# A helical minibinder against an ANTAR domain-containing protein

The starting design was a 71-residue, three-helix minibinder set against a helical face of an ANTAR domain-containing protein from Actinomycetota.

Target: MAEVEVLRAGVLAALGEVGAGSGVDVVGRVCRACVRLLPVDGAAVSMMVDAGHREIVYASDAVSTALAELQFSLGEGPCFEAYVFGGPVLVPDLAAGSPPAWPVFAAEAAAQPVAALFTFPVQIGAVRVATLDTYRSTPGSLSPGELSTALQVADIAALALSGLRAGGGRWLDGDGRWMEGAGMRYREVHQATGMLIAHLDLPASAALARLRAYAFGHGRSLLEVAADIVAGRLRLDEAFGGDSP

Starting design: MTKREELLKRIEKILERIRKIEEEYDPPDMAYPNESFLRLIGAVFEDMDEEEQERLIKAIESAVDQHEASQ

Co-folded model of the target and the binder:
């Protein structure tokens, strides 16, 4: 390893260590720095657990949250593309050019104040662990220097996530509320999936697909539908059929 | 001078030490320019409270000191 890269690794390790030990949210700080340093209006980091699951680690604003939740609800979007190919997905003008590989997401994102999307894989070596999603309300590209900065943000996010996993997988932020709330909402998706597995005797992937299809067909987020199922506000026999035990 | 101004001066000095170390090496691939890395660390530092800033400075100083001692 080059001497410079060893020193940078030491600096990044120091940053991750401070974040892990004090309620400091390194991922959140890096996302906020991203918004300050780049011509973007918001940023989010989402953990890629497996092909059917992801969790928001941090989102800088409501639009970033909505874009991340939309991709999770649909099971498609630039974060899945970046994850699969291991490279950035850069869309400098959402309204222009050929349709993207995620046409439902693109149509729904256009209803938000979003004109450009820049999504970066967050990876440790060859292992892809998350994505950094950024957006802005006006079209335009990132400069080479700005692209370089975004890639460094993704690298720091990877180290911070590495430290969180080593510390037992708990997500920390300065307030605790955002990450706690996000984790609780994703737990409700797992609970609702389990309830639907039992109700219809389905494999987990099929049950999750049914929940996603229901949410999309009713214009609701997967998280909202799952919360209603867990709370009993949405009855499984009425929504999905089958016997009510 | 306030504690925050003192901490900002300390981080600027340590980042300048890193900058000088990095200038001694050719950047073969240029994927991550030195200035972008240093600006990002500075921006993250400014977002921290004073206790966090103190801890980060000490940890970075230790890493830089160890690097320089290995020369």
């Amino acid at each position: 390893m080059a001497e410079v890269e060893v020193l940078r690794a030491g600096v990044l390790a120091a940053l991750g260590e401070v974040g892990a030990g004090s309620g400091v949210d390194v991922v959140g700080r890096v996302c906020r720095a991203c918004v300050r340093l780049l011509p973007v209006d918001g940023a989010a980091v989402s953990m890629m657990v497996d092909a059917g699951h992801r969790e928001i680690v941090y989102a800088s604003d409501a639009v970033s949250t909505a874009l991340a939740e939309l991709q999770f609800s649909l099971g498609e979007g630039p974060c899945f593309e970046a994850y699969v190919f291991g490279g950035p997905v850069l869309v400098p003008d959402l309204a222009a050019g050929s349709p993207p590989a995620w046409p439902v997401f693109a149509a729904e994102a256009a209803a938000q104040p979003v004109a450009a999307l820049f999504t970066f894989p967050v990876q440790i070596g060859a292992v892809r662990v998350a994505t950094l999603d950024t957006y802005r309300s006006t079209p335009g590209s990132l400069s080479p220097g700005e692209l370089s900065t975004a890639l460094q943000v993704a690298d720091i996010a990877a180290l911070a996530l590495s430290g969180l996993r080593a510390g037992g997988g708990r997500w920390l932020d300065g307030d605790g509320r955002w990450m706690e709330g996000a984790g609780m909402r994703y737990r409700e998706v797992h609970q609702a999936t389990g309830m639907l597995i039992a109700h219809l005797d389905l494999p987990a992937s099929a049950a999750l697909a049914r929940l996603r299809a229901y949410a999309f067909g009713h214009g609701r987020s997967l998280l909202e539908v799952a919360a209603d199922i867990v709370a009993g506000r949405l009855r499984l026999d009425e929504a999905f059929g089958g016997d009510s035990p | 001078m306030t504690k925050r101004e003192e901490l900002l001066k300390r981080i600027e000095k340590i980042l300048e030490r890193i900058r000088k170390i990095e200038e001694e090496y050719d950047p073969p691939d240029m994927a991550y320019p030195n200035e972008s890395f240093l600006r990002l660390i500075g921006a993250v530092f400014e977002d921290m409270d004073e206790e966090e800033q103190e801890r980060l400075i000490k940890a970075i100083e230790s890493a830089v000191d160890q690097h320089e001692a290995s020369q």

The binder's second helix lay at the center, pressing F37, L40, I41 and V44 against a hydrophobic patch that included target V11, L12, L15 and I156. Its first helix covered target V4 and L7, and its third ran along target G10, A14 and V18. Acidic binder residues met target R8, R29, R32 and R36.

All structures and binding changes here were computed, not measured. Each candidate was compared with the parent sequence, the best design up to that point.

## The central helix and its flanks

The first candidate combined E22K, F37Y and R39Q, and predicted affinity was far lower. The model could not place it reliably. In the parent, binder E22 had formed a salt bridge with target R8, F37 had nestled among target R8, V11, L12 and Q152, and R39 had touched target L37. Charge repulsion or a buried hydroxyl could each have been responsible.

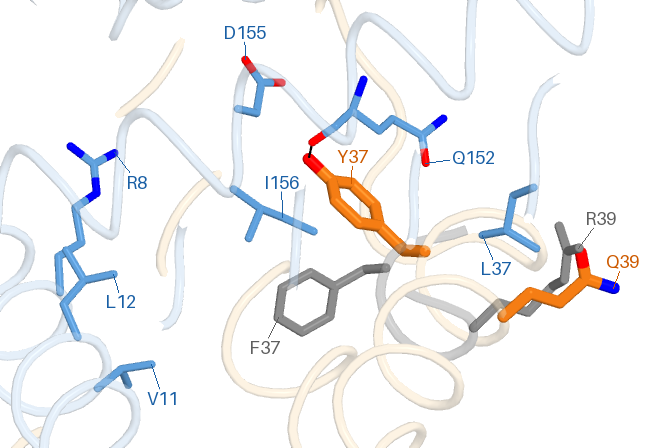
F37Y and R39Q near target R8, V11, L12, L37 and Q152, with old side chains in gray, new ones in orange and target residues in blue. These views use one predicted model apiece and draw its polar contacts as dashes; the text counts only contacts that most of the models share.

With F37N alone, computed binding went down sharply, again without a dependable pose. A small polar amide probably could not replace the phenyl ring against target V11 and L12.

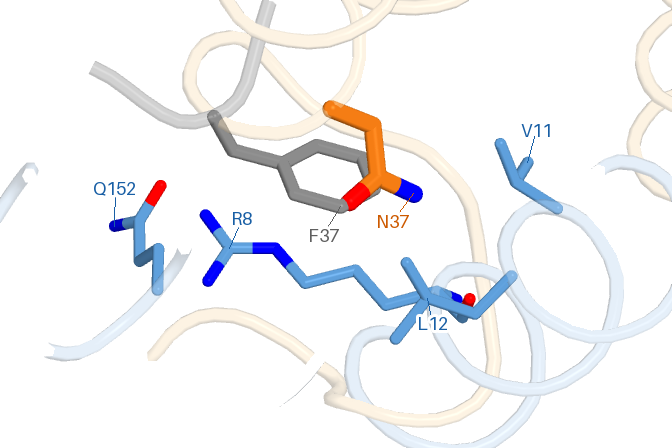
F37N laid onto the parent's pose, with target R8, V11, L12 and Q152.

A31R with Y32W was predicted to be neutral. Binder A31 had only grazed target S148, and arginine found no steady partner. Tryptophan lost the tyrosine's contacts with target R8 and Q152 and just brushed S148, suggesting that those contacts were dispensable.

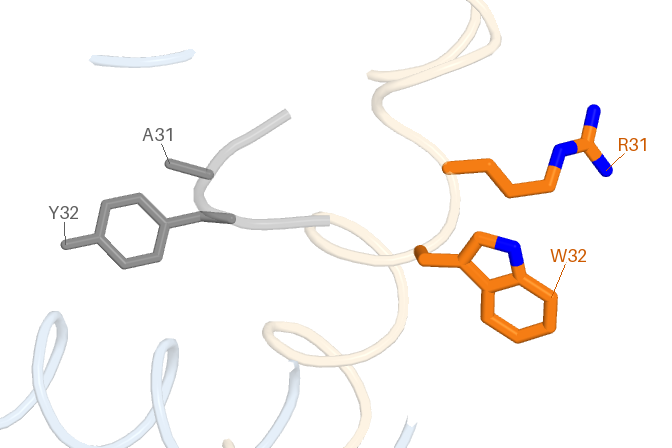
A31R and Y32W, with the old binder laid onto the new pose and no target residue close enough to draw.

Pairing Y32H with E52Q left predicted affinity about the same. Histidine made no lasting target contact. Glutamine stayed against target V18 and replaced a salt bridge to target R29 with a hydrogen bond, so that charge appeared unnecessary.

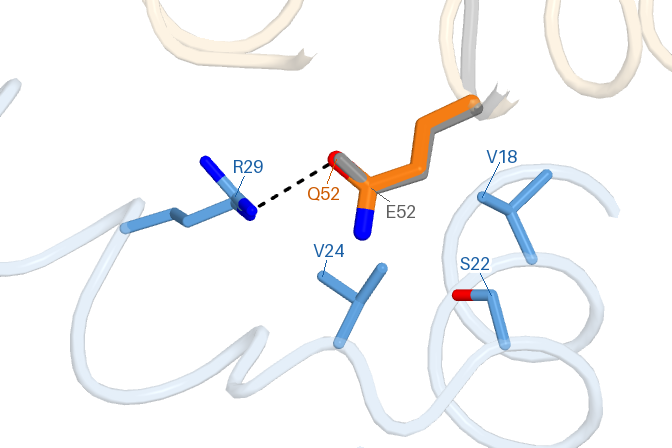
E52Q with target V18, S22, V24 and R29.

## The third helix and the interface margins

A63L came out ahead in the prediction and was carried forward. Alanine in the third helix had rested on target G10 alone, whereas leucine also reached V11. Because glycine has no side chain, the leucine plausibly filled open space, outweighing the loss of binder N34's hydrogen bond to target R8 and A59's contact with target A14.

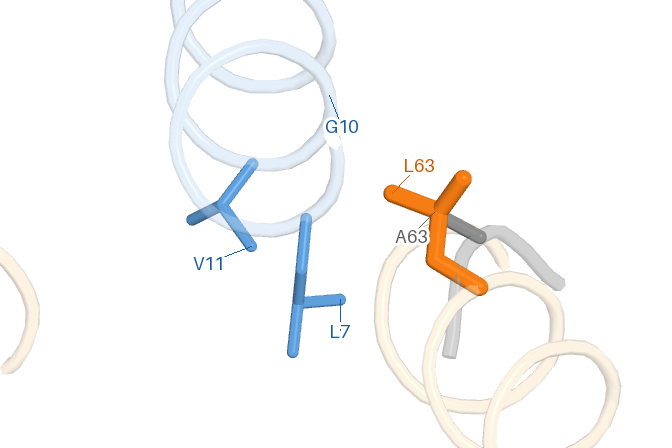
A63L with target L7, G10 and V11.

P33L together with V64E was predicted to impair binding severely, and no reliable complex emerged. Binder P33 and V64 had only skimmed target R8 and L7, respectively, so the contacts explained little. Losing proline's rigidity or putting a charge beside nonpolar surface may have mattered.

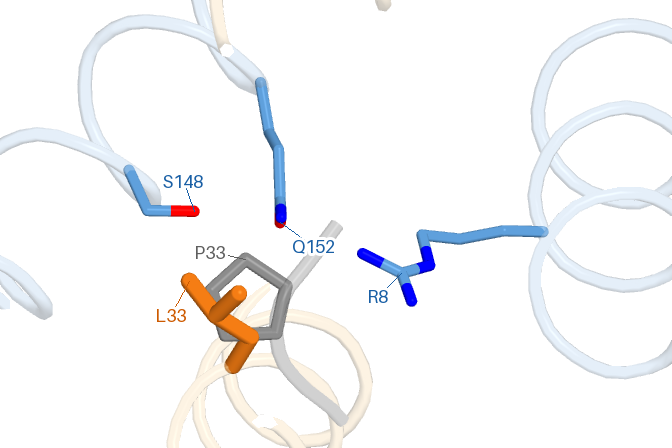
P33L with target R8, S148 and Q152.

The candidate carrying D29H and D47W fell far behind in the prediction, with its placement uncertain. Binder D29 had lacked a steady partner, while D47 had formed a salt bridge with target R32. Exchanging that acid for a bulky ring among arginines was the likelier cause, although neither substitution was tested alone.

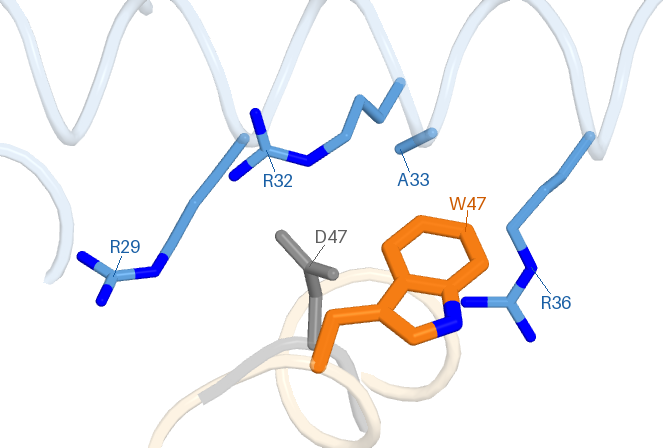
D47W laid onto the parent's pose, with target R29, R32, A33 and R36.

For I18K, P27A and L56F together, computed binding dropped steeply and the pose became unreliable. Binder I18 had lain against target L7, L56 against target A14, L15 and V18, and loop residue P27 against nothing consistently. Lysine may have disturbed the nonpolar packing, or phenylalanine may have crowded a site suited to leucine.

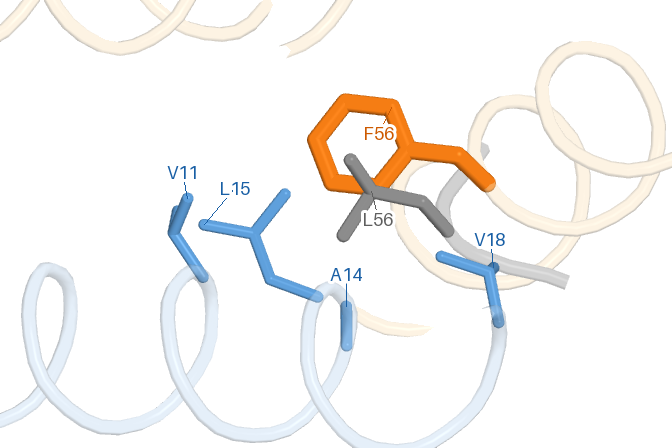
L56F with target V11, A14, L15 and V18.

## Around the target's arginines

Y32E, I41T and D47E gave a much higher predicted affinity, and all three entered the parent sequence. Binder position 32 moved from target R8 to a hydrogen bond with the backbone of target G145. Position 41 shifted from target V11 to L15. The longer acid at 47 kept the bridge to target R32, added one to R36 and leaned on R29. Binder D26 and N34 also engaged target R8. Better pairing with the arginines was a plausible explanation, but the credit could not be divided.

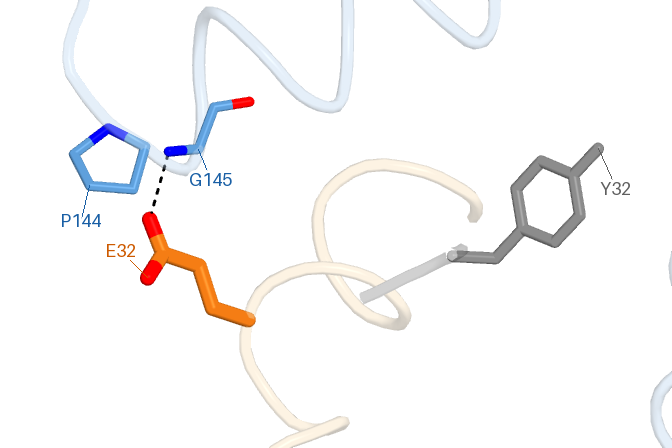
Y32E with target P144 and G145, the old binder laid onto the new pose.

N34D was predicted to be deleterious. Asparagine had hydrogen-bonded to target R8, but aspartate made only glancing contact with R8 and S148. Binder D26 lost its bridge to R8, and E32 left target G145. With binder E22 and D26 already nearby, another acid may have overloaded the site with negative charge.

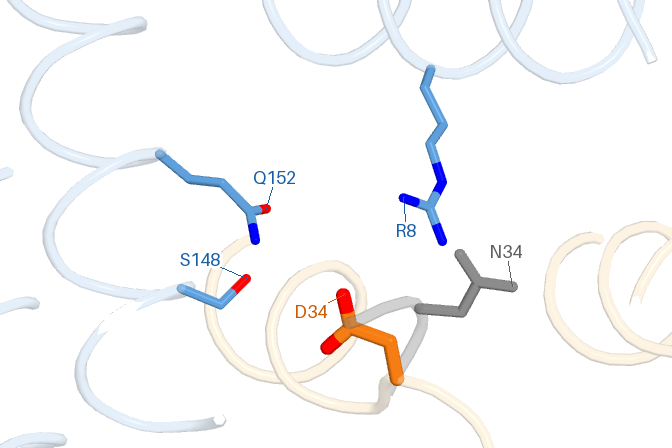
N34D with target R8, S148 and Q152.

When E22F was combined with N34D, computed binding went up, and both were kept. Phenylalanine gave up the salt bridge to target R8 and lay against V4 and R8, while binder D34 now formed a bridge to that arginine. This candidate differed from the previous one only at position 22, so E22F made the difference in this background. It probably added nonpolar contact and removed a competing acid, enough to offset binder D26 approaching the like-charged target E5.

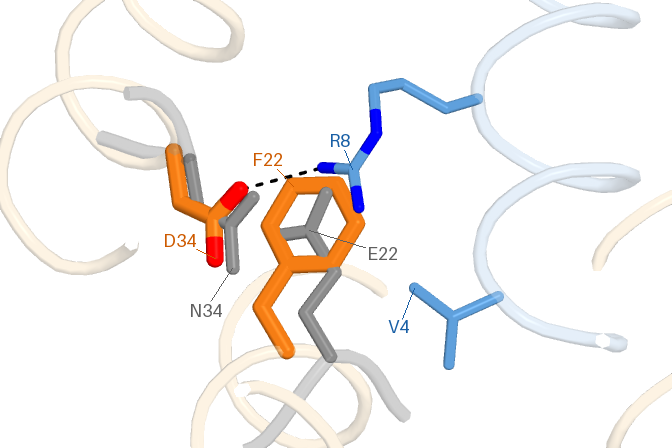
E22F and N34D with target V4 and R8.

## The rim and the helix ends

Q66K made no appreciable difference to computed binding. Neither glutamine nor lysine held a target contact from this position late in the third helix.

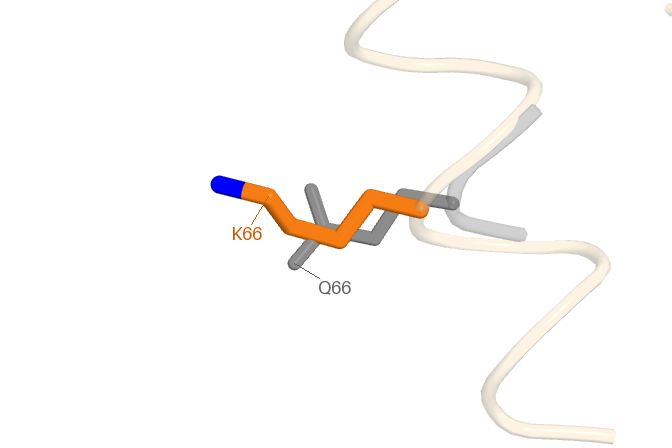
Q66K, with no target residue close enough to draw.

E32M came out level in the prediction. Methionine still covered target P144 and G145 but could not retain the hydrogen bond to the G145 backbone, which therefore seemed to contribute little.

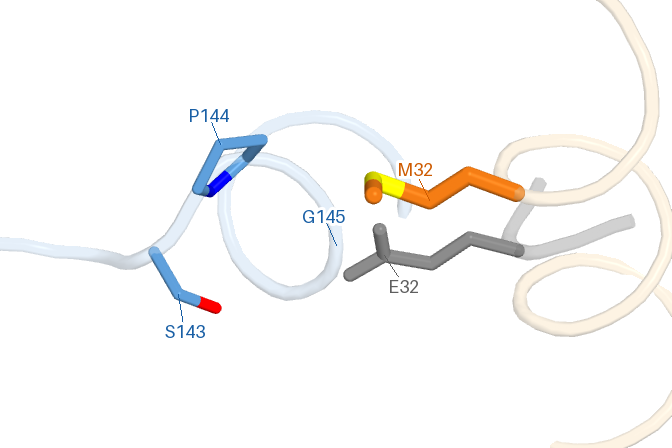
E32M with target S143, P144 and G145.

Predicted affinity was much lower for E32Q with L63V. Glutamine touched target G145 but lost P144 and the hydrogen bond. Valine contacted target L7 and G10 and no longer reached V11. Since position 32 had tolerated methionine, suspicion fell on the shorter, β-branched valine, though it was not isolated.

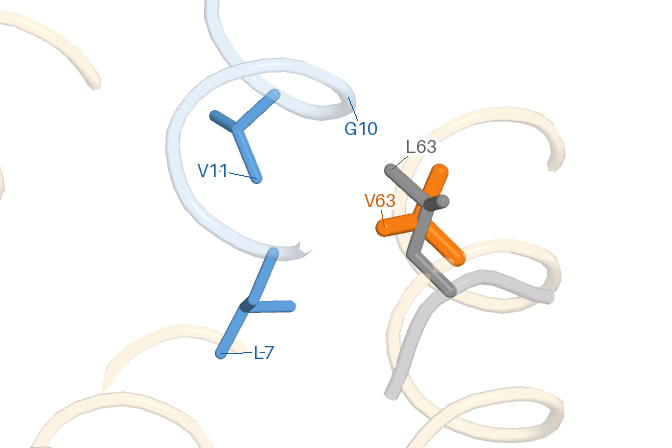
L63V with target L7, G10 and V11.

S36T and E52H together were predicted to be strongly deleterious. Binder S36 had hydrogen-bonded to the backbone of target G145, whereas threonine lay against T149 instead. Histidine settled on target V18, which glutamate had hardly touched. Binder E32 and V44 also lost contact with target P144 and V30, respectively. The added methyl at 36 may have displaced the central helix, but the histidine could not be excluded.

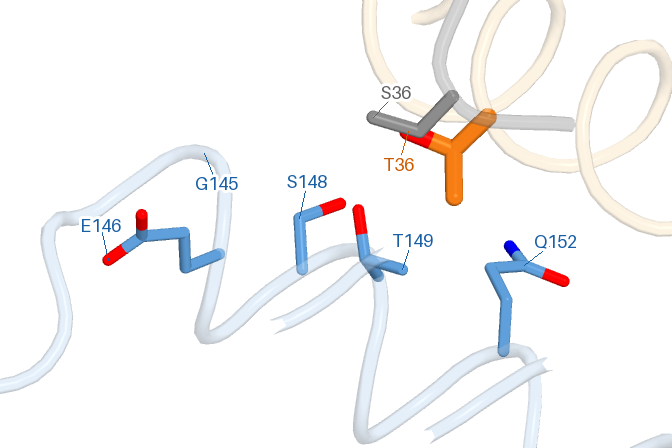
S36T with target G145, E146, S148, T149 and Q152.

T41V with H67F came out behind in the prediction. Valine kept threonine's contact with target L15, and phenylalanine extended histidine's contact with target E3 to V4 and L7. The added nonpolar contact brought no net benefit, and the contacts did not explain the decline.

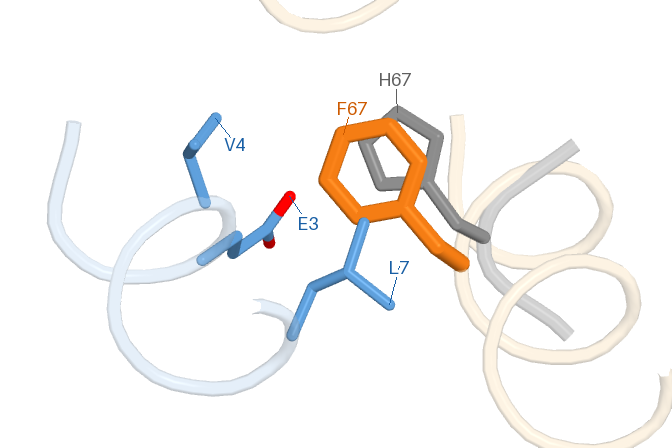
H67F with target E3, V4 and L7.

Computed binding held steady with Y25H and Q66E. Histidine rested on target V4 as tyrosine had. Glutamate at the previously unengaged position 66 found a salt bridge with target R170, but binder E46 lost its bridge to target R36, and gains and losses may have cancelled.

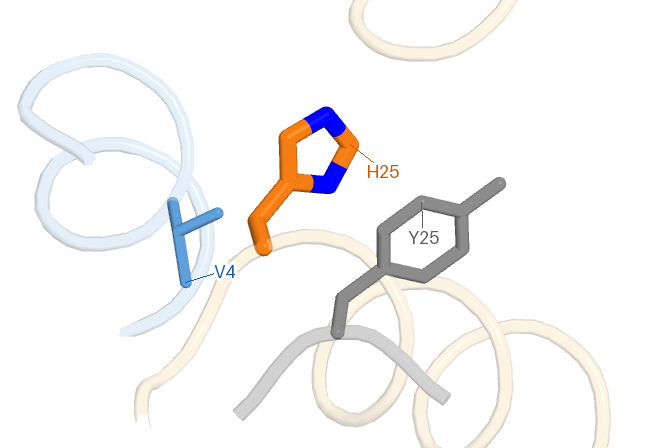
Y25H with target V4.

## The interface as a whole

The best design carried E22F, Y32E, N34D, I41T, D47E and A63L. Its modelled interface was confident, and its predicted affinity was far higher than that of the starting design.

Final design: MTKREELLKRIEKILERIRKIFEEYDPPDMAEPDESFLRLTGAVFEEMDEEEQERLIKAIESLVDQHEASQ

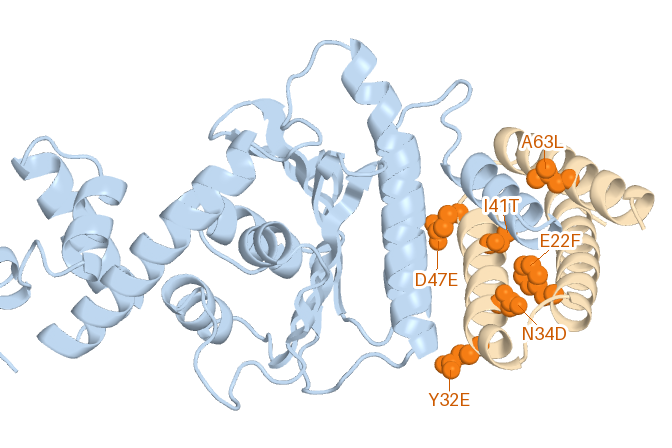
The whole final complex, with the target in pale blue, the binder in pale orange and side chains that differ from the start as orange spheres.

The predictions favored a hydrophobic center with well-placed acids around it. Binder F37 against target V11 and L12 had the clearest support, and leucine at 63, reaching across target G10 to V11, was preferred to alanine. Binder L40, V44, L56 and I60 completed the nonpolar surface, although their individual roles were not tested.

Around that center, the favored design placed binder E47 between target R32 and R36, and D26 and D34 at target R8. The aspartate at 34 was favored only alongside phenylalanine at 22. Binder S36 at the target G145 backbone and T41 against target L15 also belonged to this arrangement, while positions 25, 32 and 66 tolerated change.

The predictions argued most directly against a small polar residue at 37 and against crowding acids around target R8. Combined substitutions also counselled caution, less certainly, over a positive charge at 22, bulky rings at 47 or 56, and β-branched side chains at 36 or 63.